A nanobody against a DUF1330 domain protein from Vibrio aestuarianus

The surface covered by the nanobody joins the edge of a β-sheet to a neighbouring helix, with an acidic loop to one side. It belongs to a DUF1330 domain-containing protein from Vibrio aestuarianus, and the nanobody reaches it mainly through CDR3. The structures and binding outcomes described here are all predicted by computer, and none has been measured.

Target sequence: MYEFLVGLEVSNDEVYSDYRSAMKPILKSFGGSFGFDFVVSEVLLSEVDDPINRVFTIRFPSQTAAEAFFSDSEYLKIKAQYFDASVSHTTIISSYEKAT

Starting nanobody: EVQLVESGGGLVQPGGSLRLSCAASGRTLSRYDTAWFRQAPGQEREFVAGISRTGGQTLYADSVRGRFTNSRDNSKNTLYLQMNSLRAEDTAVYYCAASSITIIGVEFLAFFFDYWGQGTLVTVSS

The two are predicted to dock like this:
Amino acid sequence: MYEFLVGLEVSNDEVYSDYRSAMKPILKSFGGSFGFDFVVSEVLLSEVDDPINRVFTIRFPSQTAAEAFFSDSEYLKIKAQYFDASVSHTTIISSYEKAT
Amino acid sequence: EVQLVESGGGLVQPGGSLRLSCAASGRTLSRYDTAWFRQAPGQEREFVAGISRTGGQTLYADSVRGRFTNSRDNSKNTLYLQMNSLRAEDTAVYYCAASSITIIGVEFLAFFFDYWGQGTLVTVSS
């Protein structure tokens, strides 16, 4: 399993919710899933100046599967329609091989 | 928004050195996490070296560690890759890349990067 720990600056909760609903079927088709998913009430310490108000883990069977999903043409349409309109910044906090 | 142009590729003998440059325009490189990738014929792009937007974090693929040195000169808006002790397996098209997202940690994956140069060919042959 290959996993990403992601922080977002979500600027529009309703549009971001639409993004999640639209992308989940595609994510599943690449063998991907979410793990943890948190709304952040306050950042007490950060290595970066970029704001983070949402934190989640997303995982794939492999790094190749992750690359395939994020490059998928249907996913990219959904990203352009919803994610880009609702997320002002993305921070990849960590990525790693996860034992199954 | 940012435009990237690589230069400095060419033919070099094994054990030789080259210095690649990546000139940026349109936006300052200090806004981006940046990296060098390479692609040999028939292979996927592979990470070579990365540098964080602040310059405080530098990363190297195991295959180049100790032989390659990346750096950034913000006053010239330019990335450099100093390649020493070149080997035949270093033959590839080398790409400069920039990402609008913030990447922490050791994994600079190609799909994190939004902006790419056209590439410069490095050939290591006797």
């Amino acid at each position: 399993m290959y996993e990403f720990l992601v922080g977002l600056e979500v600027s529009n909760d309703e549009v971001y919710s639409d993004y999640r609903s639209a992308m989940k079927p595609i994510l599943k088709s690449f063998g991907g899933s979410f793990g943890f998913d948190f709304v952040v009430s306050e950042v007490l310490l950060s290595e970066v100046d970029d704001p983070i108000n949402r934190v989640f883990t997303i995982r794939f069977p492999s790094q190749t599967a992750a690359e395939a999903f994020f490059s998928d043409s249907e996913y990219l349409k959904i990203k352009a329609q919803y994610f880009d309109a609702s997320v002002s910044h993305t921070t990849i906090i960590s990525s790693y091989e996860k034992a199954t | 928004e940012v435009q990237l142009v690589e230069s400095g590729g060419g033919l070099v003998q094994p054990g030789g050195s080259l210095r690649l440059s990546c000139a940026a325009s349109g936006r300052t490189l200090s806004r981006y996490d940046t990296a060098w990738f390479r692609q040999a014929p028939g292979q996927e792009r592979e990470f070579v070296a990365g540098i964080s937007r602040t310059g405080g974090q530098t990363l190297y693929a195991d295959s180049v560690r100790g032989r390659f040195t990346n750096s950034r000169d913000n006053s010239k808006n330019t990335l450099y890759l100093q390649m020493n002790s070149l080997r035949a397996e270093d033959t590839a098209v080398y790409y400069c890349a920039a990402s609008s997202i913030t990447i922490i940690g050791v994994e600079f994956l190609a799909f994190f990067f939004d902006y790419w140069g056209q590439g410069t060919l490095v050939t290591v042959s006797s």

Numbering runs sequentially along each chain and follows no antibody scheme. Mutations are always in the nanobody, and the contact partners named for its residues are always in the target. Each step is made on, and compared with, the best design so far, called the reference.

The first step changes phenylalanine 111 to glutamine. The ring rests against target Phe4 and the helix residues Ala66, Glu67 and Phe70. The variant is predicted to bind far worse. Gln111 retains only Glu67, and its polar amide is probably a poor partner for this largely nonpolar patch.

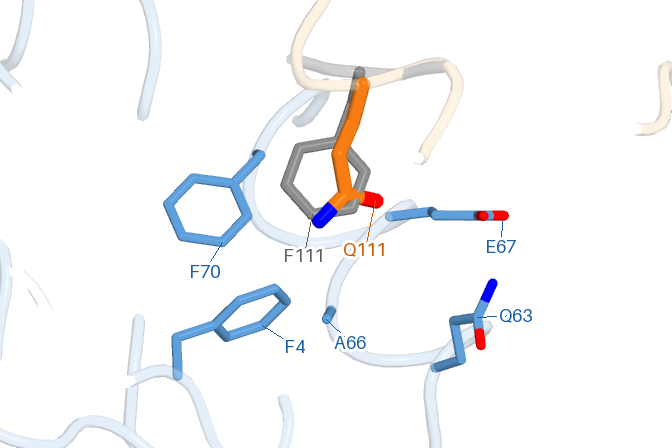
Phenylalanine 111 to glutamine near target Phe4, Ala66, Glu67 and Phe70, with the old side chain gray, the new one orange and target residues blue. Dashes in these pictures mark polar contacts in a single prediction; only those that persist from model to model count as bonds in the text.

Step 2 changes threonine 102 to tyrosine. Thr102 touches target Val48 and Thr91, hydrogen-bonds to Asp50 and His89, and pairs its backbone with Thr90 and Ile92. The calculation disfavors the mutation. Backbone pairing survives, but the bonds to Asp50 and His89 disappear, as does the salt bridge from nanobody Arg53 to Asp50. The bulky ring seems unable to place its hydroxyl where threonine does.

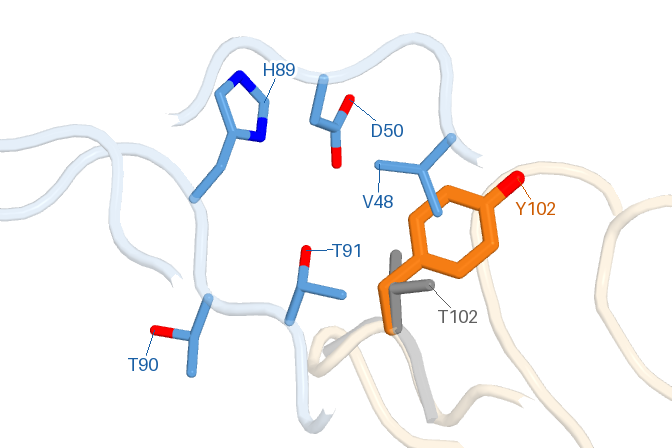
Threonine 102 to tyrosine, with target Val48, Asp50, His89 and Thr91.

In step 3, the mutation is phenylalanine 111 to tyrosine, adding a hydroxyl to the ring that meets target Phe4, Ala66, Glu67 and Phe70. This is predicted to destabilize the complex. Tyr111 loses Ala66, and nanobody Leu109 loses Phe4, suggesting that even a small polar addition unsettles the local packing.

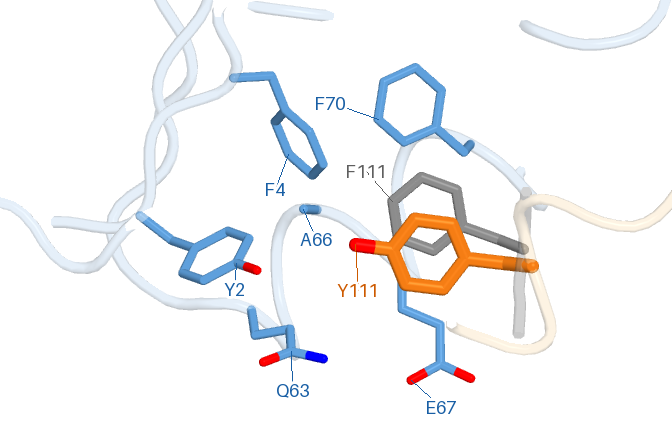
Phenylalanine 111 to tyrosine, with target Phe4, Ala66, Glu67 and Phe70.

Step 4 changes isoleucine 104 to tyrosine. Ile104 lies against target Val48, Thr91 and Ile93 and forms a backbone hydrogen bond with Ile92. Predicted binding is about the same, and the reference stays. Tyr104 keeps Val48 and the backbone bond while trading Thr91 and Ile93 for Glu47, so the backbone may matter more here than the exact side chain.

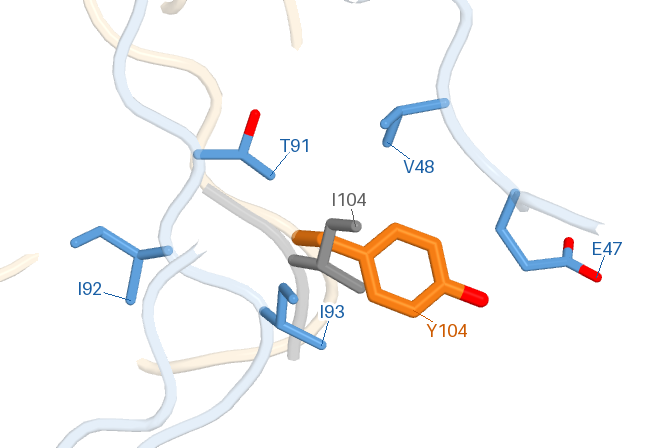
Isoleucine 104 to tyrosine, with target Glu47, Val48, Thr91 and Ile93.

Step 5 combines threonine 102 to glutamine, glutamate 107 to tyrosine and phenylalanine 111 to asparagine. The original residues respectively bond to target Asp50 and His89, bond to Tyr2, and cover the patch around Phe4 and Phe70. The combination is strongly disfavored by the calculation, which yields no reliable arrangement of the complex. The amide at 111 recalls step 1, but the mutations cannot be separated.

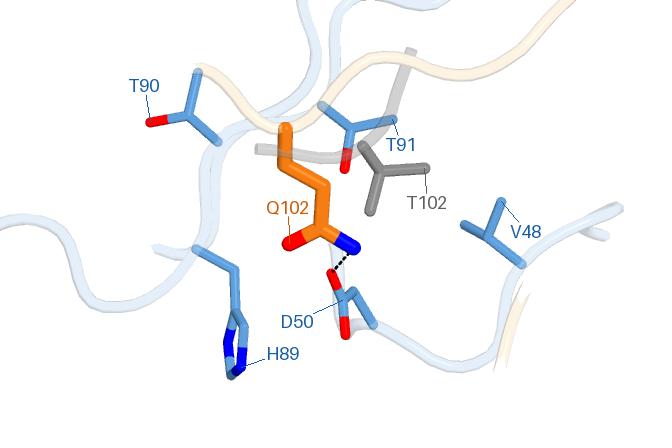
Threonine 102 to glutamine, with target Val48, Asp50, His89 and Thr91.

Step 6 brings together arginine 53 to lysine, isoleucine 104 to valine and phenylalanine 111 to valine. Arg53, in CDR2, forms the salt bridge with target Asp50, while Ile104 lies by Val48 and Ile93, and Phe111 by Phe4 and the helix. Predicted binding hardly changes, and the mutations are not kept. Lys53 preserves the bridge, Val104 holds Ile92 and Ile93, and Val111 touches Glu67 and Phe70. Nanobody Leu109 loses Tyr2, while nanobody Phe112 gains Phe70, perhaps compensating for the missing ring at 111.

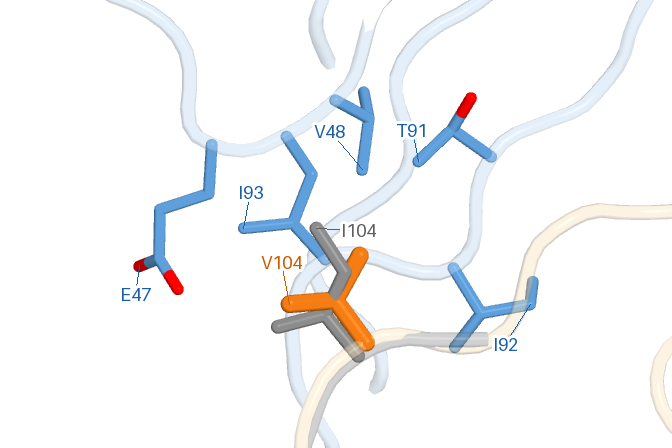
Isoleucine 104 to valine, with target Val48, Thr91, Ile92 and Ile93.

Step 7 changes leucine 109 to valine, at a residue nestled against target Tyr2, Phe4 and Gln63. The variant is predicted to bind worse. Val109 only grazes Tyr2 and Gln63 and misses Phe4, and nanobody Thr102 loses Val48. Valine, though still hydrophobic, is apparently too short.

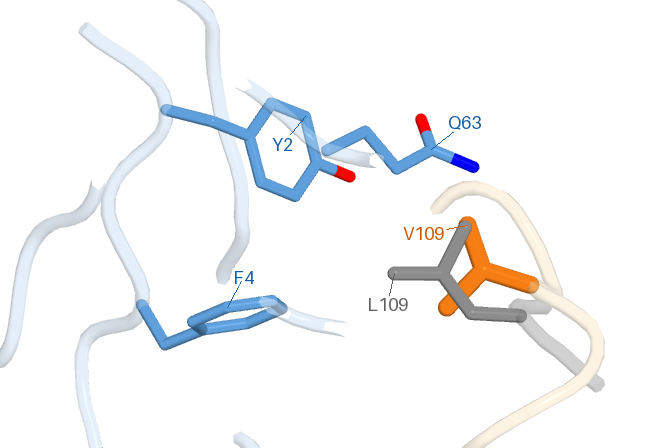
Leucine 109 to valine, with target Tyr2, Phe4 and Gln63.

In step 8 the mutations are glycine 105 to arginine, glutamate 107 to leucine and phenylalanine 111 to lysine. Gly105 brushes target Ile93, Glu107 bonds to Tyr2, and Phe111 covers the patch between Phe4 and the helix. Together they are predicted to destabilize the complex severely, leaving its geometry uncertain. A charge on that nonpolar patch is a plausible cause, though the other mutations may contribute.

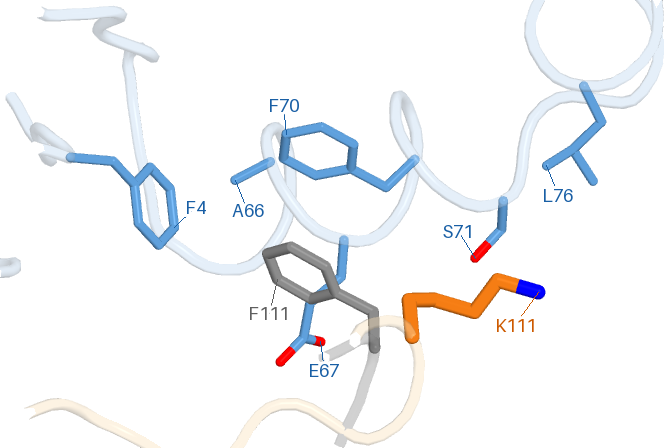
Phenylalanine 111 to lysine, with target Phe4, Ala66, Glu67 and Phe70.

Step 9 joins serine 100 to glycine, leucine 109 to valine and phenylalanine 111 to tyrosine. Ser100 skims target His89, and the other two residues share Phe4. The calculation disfavors the set. Gly100 remains marginal, Val109 only brushes Gln63, and Tyr111 again lacks Ala66. The result agrees with the separate effects of the latter two mutations and says little about glycine.

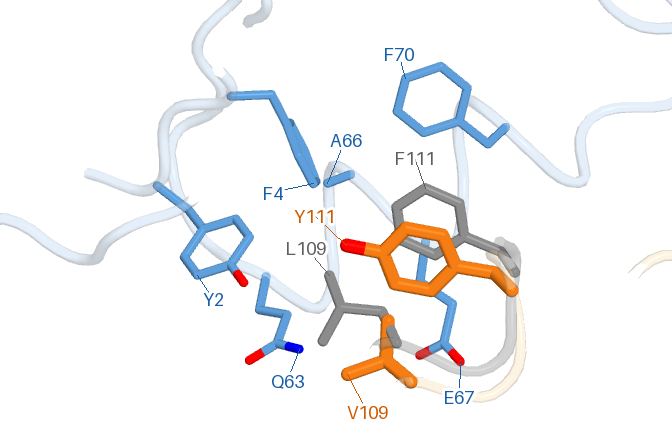
Phenylalanine 111 to tyrosine and leucine 109 to valine, with target Tyr2, Phe4, Gln63 and Phe70.

Step 10 combines isoleucine 104 to leucine, phenylalanine 111 to alanine and phenylalanine 112 to tryptophan. Ile104 meets target Val48, Thr91 and Ile93, Phe111 meets Phe4 and the helix, and Phe112 meets Phe4 and Ile92. This variant is predicted to bind better and becomes the reference, carrying all three mutations forward. Leu104 keeps the isoleucine's contacts. Ala111 touches Phe70 and Ser71 and bonds through its backbone to Glu67, while Trp112 spans Phe4, Phe70 and Ile92.

The surrounding loop adjusts as well. Nanobody Leu109 leaves Tyr2 and now reaches Ala66, Glu67 and Phe70, the backbone of Val106 bonds to Ser95, and Glu107 bonds to Gln63, although Thr102 loses Val48. A small residue at 111 may let the loop approach the helix while its neighbours cover the vacated surface, but no single mutation can be credited.

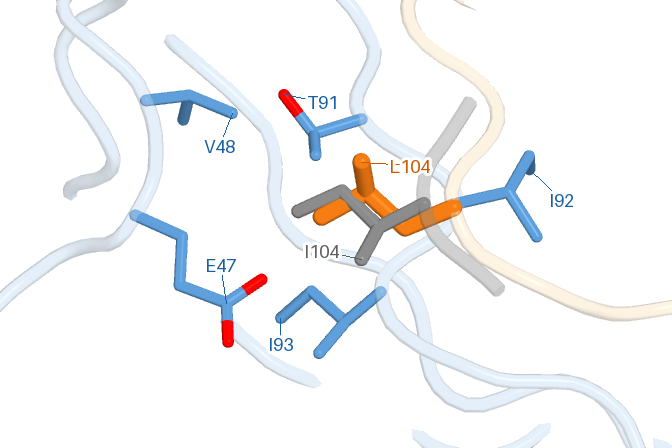
Isoleucine 104 to leucine, with target Val48, Thr91, Ile92 and Ile93.

Step 11 changes leucine 109 to lysine. The leucine now sits among target Phe4, Gln63, Ala66, Glu67 and Phe70. Binding is predicted to be far worse, and no dependable placement of the nanobody emerges. Burying a charge beside the aromatic rings probably costs more than nearby Glu67 could repay.

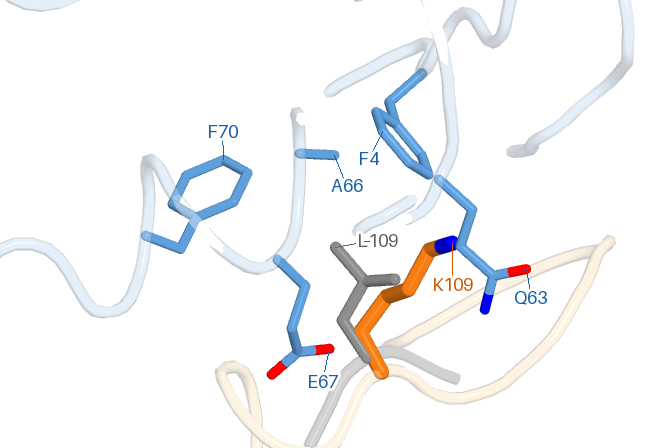
Leucine 109 to lysine, laid onto the earlier design's pose, with target Phe4, Ala66, Glu67 and Phe70.

Step 12 makes the mutations isoleucine 101 to asparagine, threonine 102 to leucine and isoleucine 103 to phenylalanine. Both isoleucines touch target Ile92, Ile101 also touches Thr90, and Thr102 bonds to Asp50 and His89. The set is predicted to destabilize the complex. Phe103 keeps Ile92, but Asn101 loses it, and Leu102 gains Val48 while giving up the Asp50 and His89 bonds. Nanobody Val106 picks up Ser94 but loses its bond to Ser95, and Glu107 loses Tyr2 and its bond to Gln63. As in step 2, removing the threonine hydroxyl may be part of the cost.

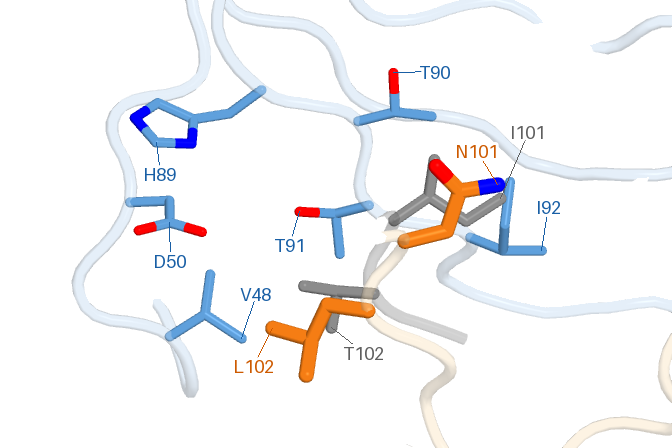
Threonine 102 to leucine and isoleucine 101 to asparagine, with target Asp50, His89, Thr90 and Ile92.

Step 13 combines isoleucine 103 to valine, glycine 105 to tyrosine and leucine 109 to glutamate. Ile103 touches target Ile92, Gly105 runs lightly along Ile92 to Ser95, and Leu109 lies between Phe4 and the helix. The calculation strongly disfavors the variant and cannot settle on a bound structure. A carboxylate in a nonpolar site next to target Glu67 is a likely liability, although it is not tested alone.

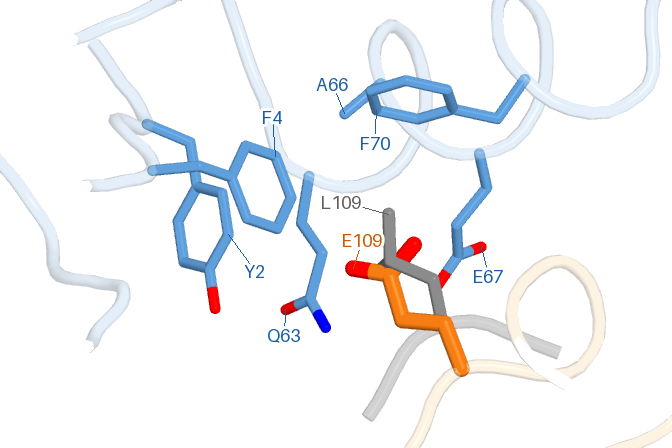
Leucine 109 to glutamate, with target Phe4, Gln63, Glu67 and Phe70.

In step 14 the mutations are leucine 104 to tryptophan, leucine 109 to asparagine and alanine 110 to phenylalanine. The leucines contact target Val48 and Ile93, and Phe4 and Phe70, respectively, while the Ala110 backbone bonds to Glu67. The variant is predicted to bind far worse, with no trustworthy model of the interface. Polarity at 109 could again be responsible, as could crowding by either new ring.

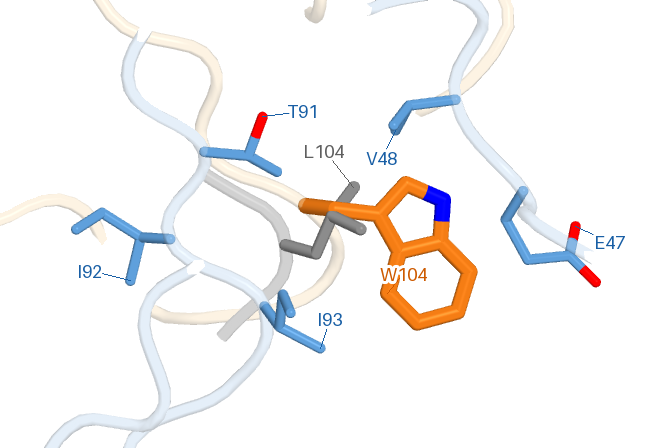
Leucine 104 to tryptophan, with target Val48, Thr91, Ile92 and Ile93.

Step 15 changes glutamate 107 to threonine. Glu107 lies against target Tyr2, Phe4, Gln63 and Ser95, bonding to Gln63 and, through its backbone, to Ser95. The mutation is predicted to stabilize the complex and joins the reference. Thr107 keeps the backbone bond and the packing with Tyr2, Phe4 and Gln63, and replaces the Gln63 bond with bonds to Tyr2 and Ser95. A short, neutral side chain probably satisfies these hydroxyls without the cost of partly burying a charge.

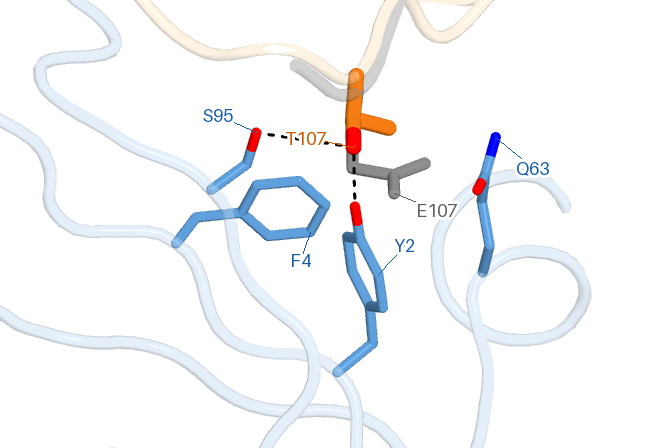
Glutamate 107 to threonine, with target Tyr2, Phe4, Gln63 and Ser95.

Step 16 changes leucine 109 to phenylalanine, where the leucine contacts target Phe4, Ala66, Glu67 and Phe70. The calculation has no clear preference, so leucine stays. Phe109 keeps these partners and adds Gln63, but nanobody Ala110 and Ala111 lose their backbone bonds to Glu67, and Ile103 loses Ile92. The gain and the losses appear to cancel.

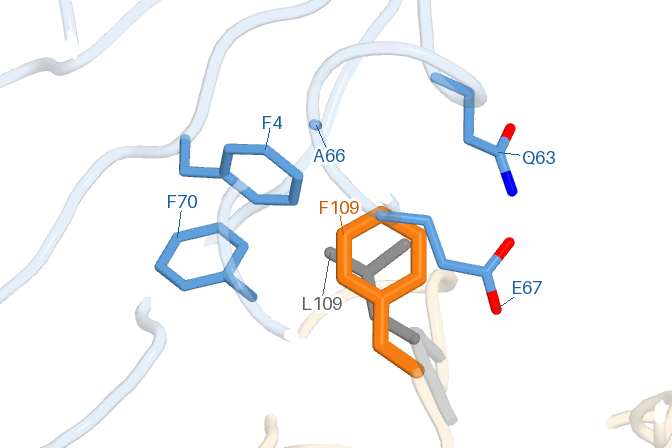
Leucine 109 to phenylalanine, with target Phe4, Gln63, Glu67 and Phe70.

Step 17 changes serine 100 to threonine, at a residue in only faint contact with target His89. Predicted binding is essentially unaltered, and serine is retained. Thr100 is equally peripheral, so its extra methyl group presumably finds little to engage.

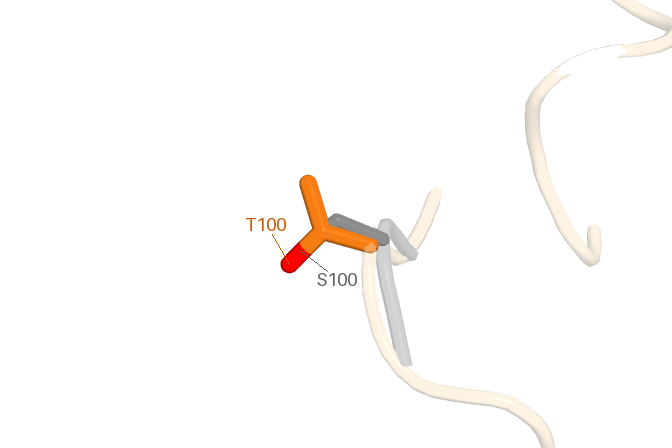
Serine 100 to threonine, with no target residue close enough to be drawn.

Step 18 combines glycine 105 to threonine, leucine 109 to phenylalanine and alanine 110 to proline. Gly105 skirts the target strand from Ile92 to Ser95, Leu109 meets Phe4 and the helix, and Ala110 bonds to Glu67. The variant is predicted to bind worse. Thr105 now presses against Ile92, Ser94 and Ser95 and Phe109 adds Gln63, but Pro110, lacking a backbone NH, only grazes Glu67. Nanobody Ile103 loses Ile92, Val106 its bond to Ser95, and Thr107 its contact with Gln63. Since Phe109 alone is neutral, the cost probably involves threonine or proline, either of which could constrain the loop.

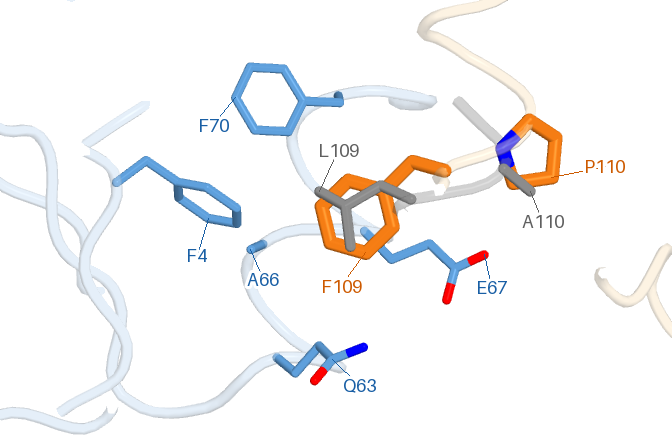
Leucine 109 to phenylalanine and alanine 110 to proline, with target Phe4, Gln63, Glu67 and Phe70.

The best design is therefore the reference from step 15, carrying Leu104, Thr107, Ala111 and Trp112. It is predicted to bind far better than the starting nanobody, and its interface is modelled with confidence.

Final nanobody: EVQLVESGGGLVQPGGSLRLSCAASGRTLSRYDTAWFRQAPGQEREFVAGISRTGGQTLYADSVRGRFTNSRDNSKNTLYLQMNSLRAEDTAVYYCAASSITILGVTFLAAWFDYWGQGTLVTVSS

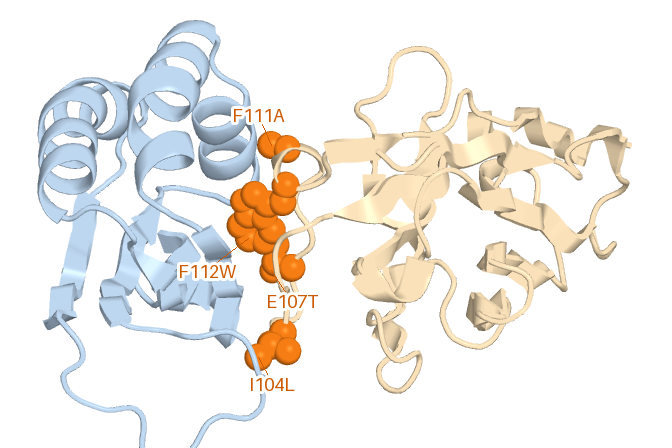
The whole final complex, with the target pale blue, the nanobody pale orange and side chains that differ from the start as orange spheres.

Against this target, the predictions favor a CDR3 that pairs with the sheet edge and covers the nonpolar patch beside the helix. Nanobody positions 102 and 104 supply backbone bonds to target Thr90 and Ile92, supported by the isoleucines at 101 and 103. Position 102 favors threonine, which also bonds to Asp50 and His89, whereas 104 accepts several largely hydrophobic side chains. At 107, threonine is preferred to glutamate beside target Tyr2 and Ser95.

On the patch formed by target Phe4, Ala66 and Phe70, the predictions favor leucine or phenylalanine at nanobody position 109, and alanine at 111 in combination with tryptophan at 112, with the backbones of 110 and 111 free to bond to Glu67. They argue against polar or charged side chains at 109 and 111, valine at 109, and a bulky residue at 102. Replacing Gly105 or Ala110 is disfavored too, though only on the evidence of combined mutations.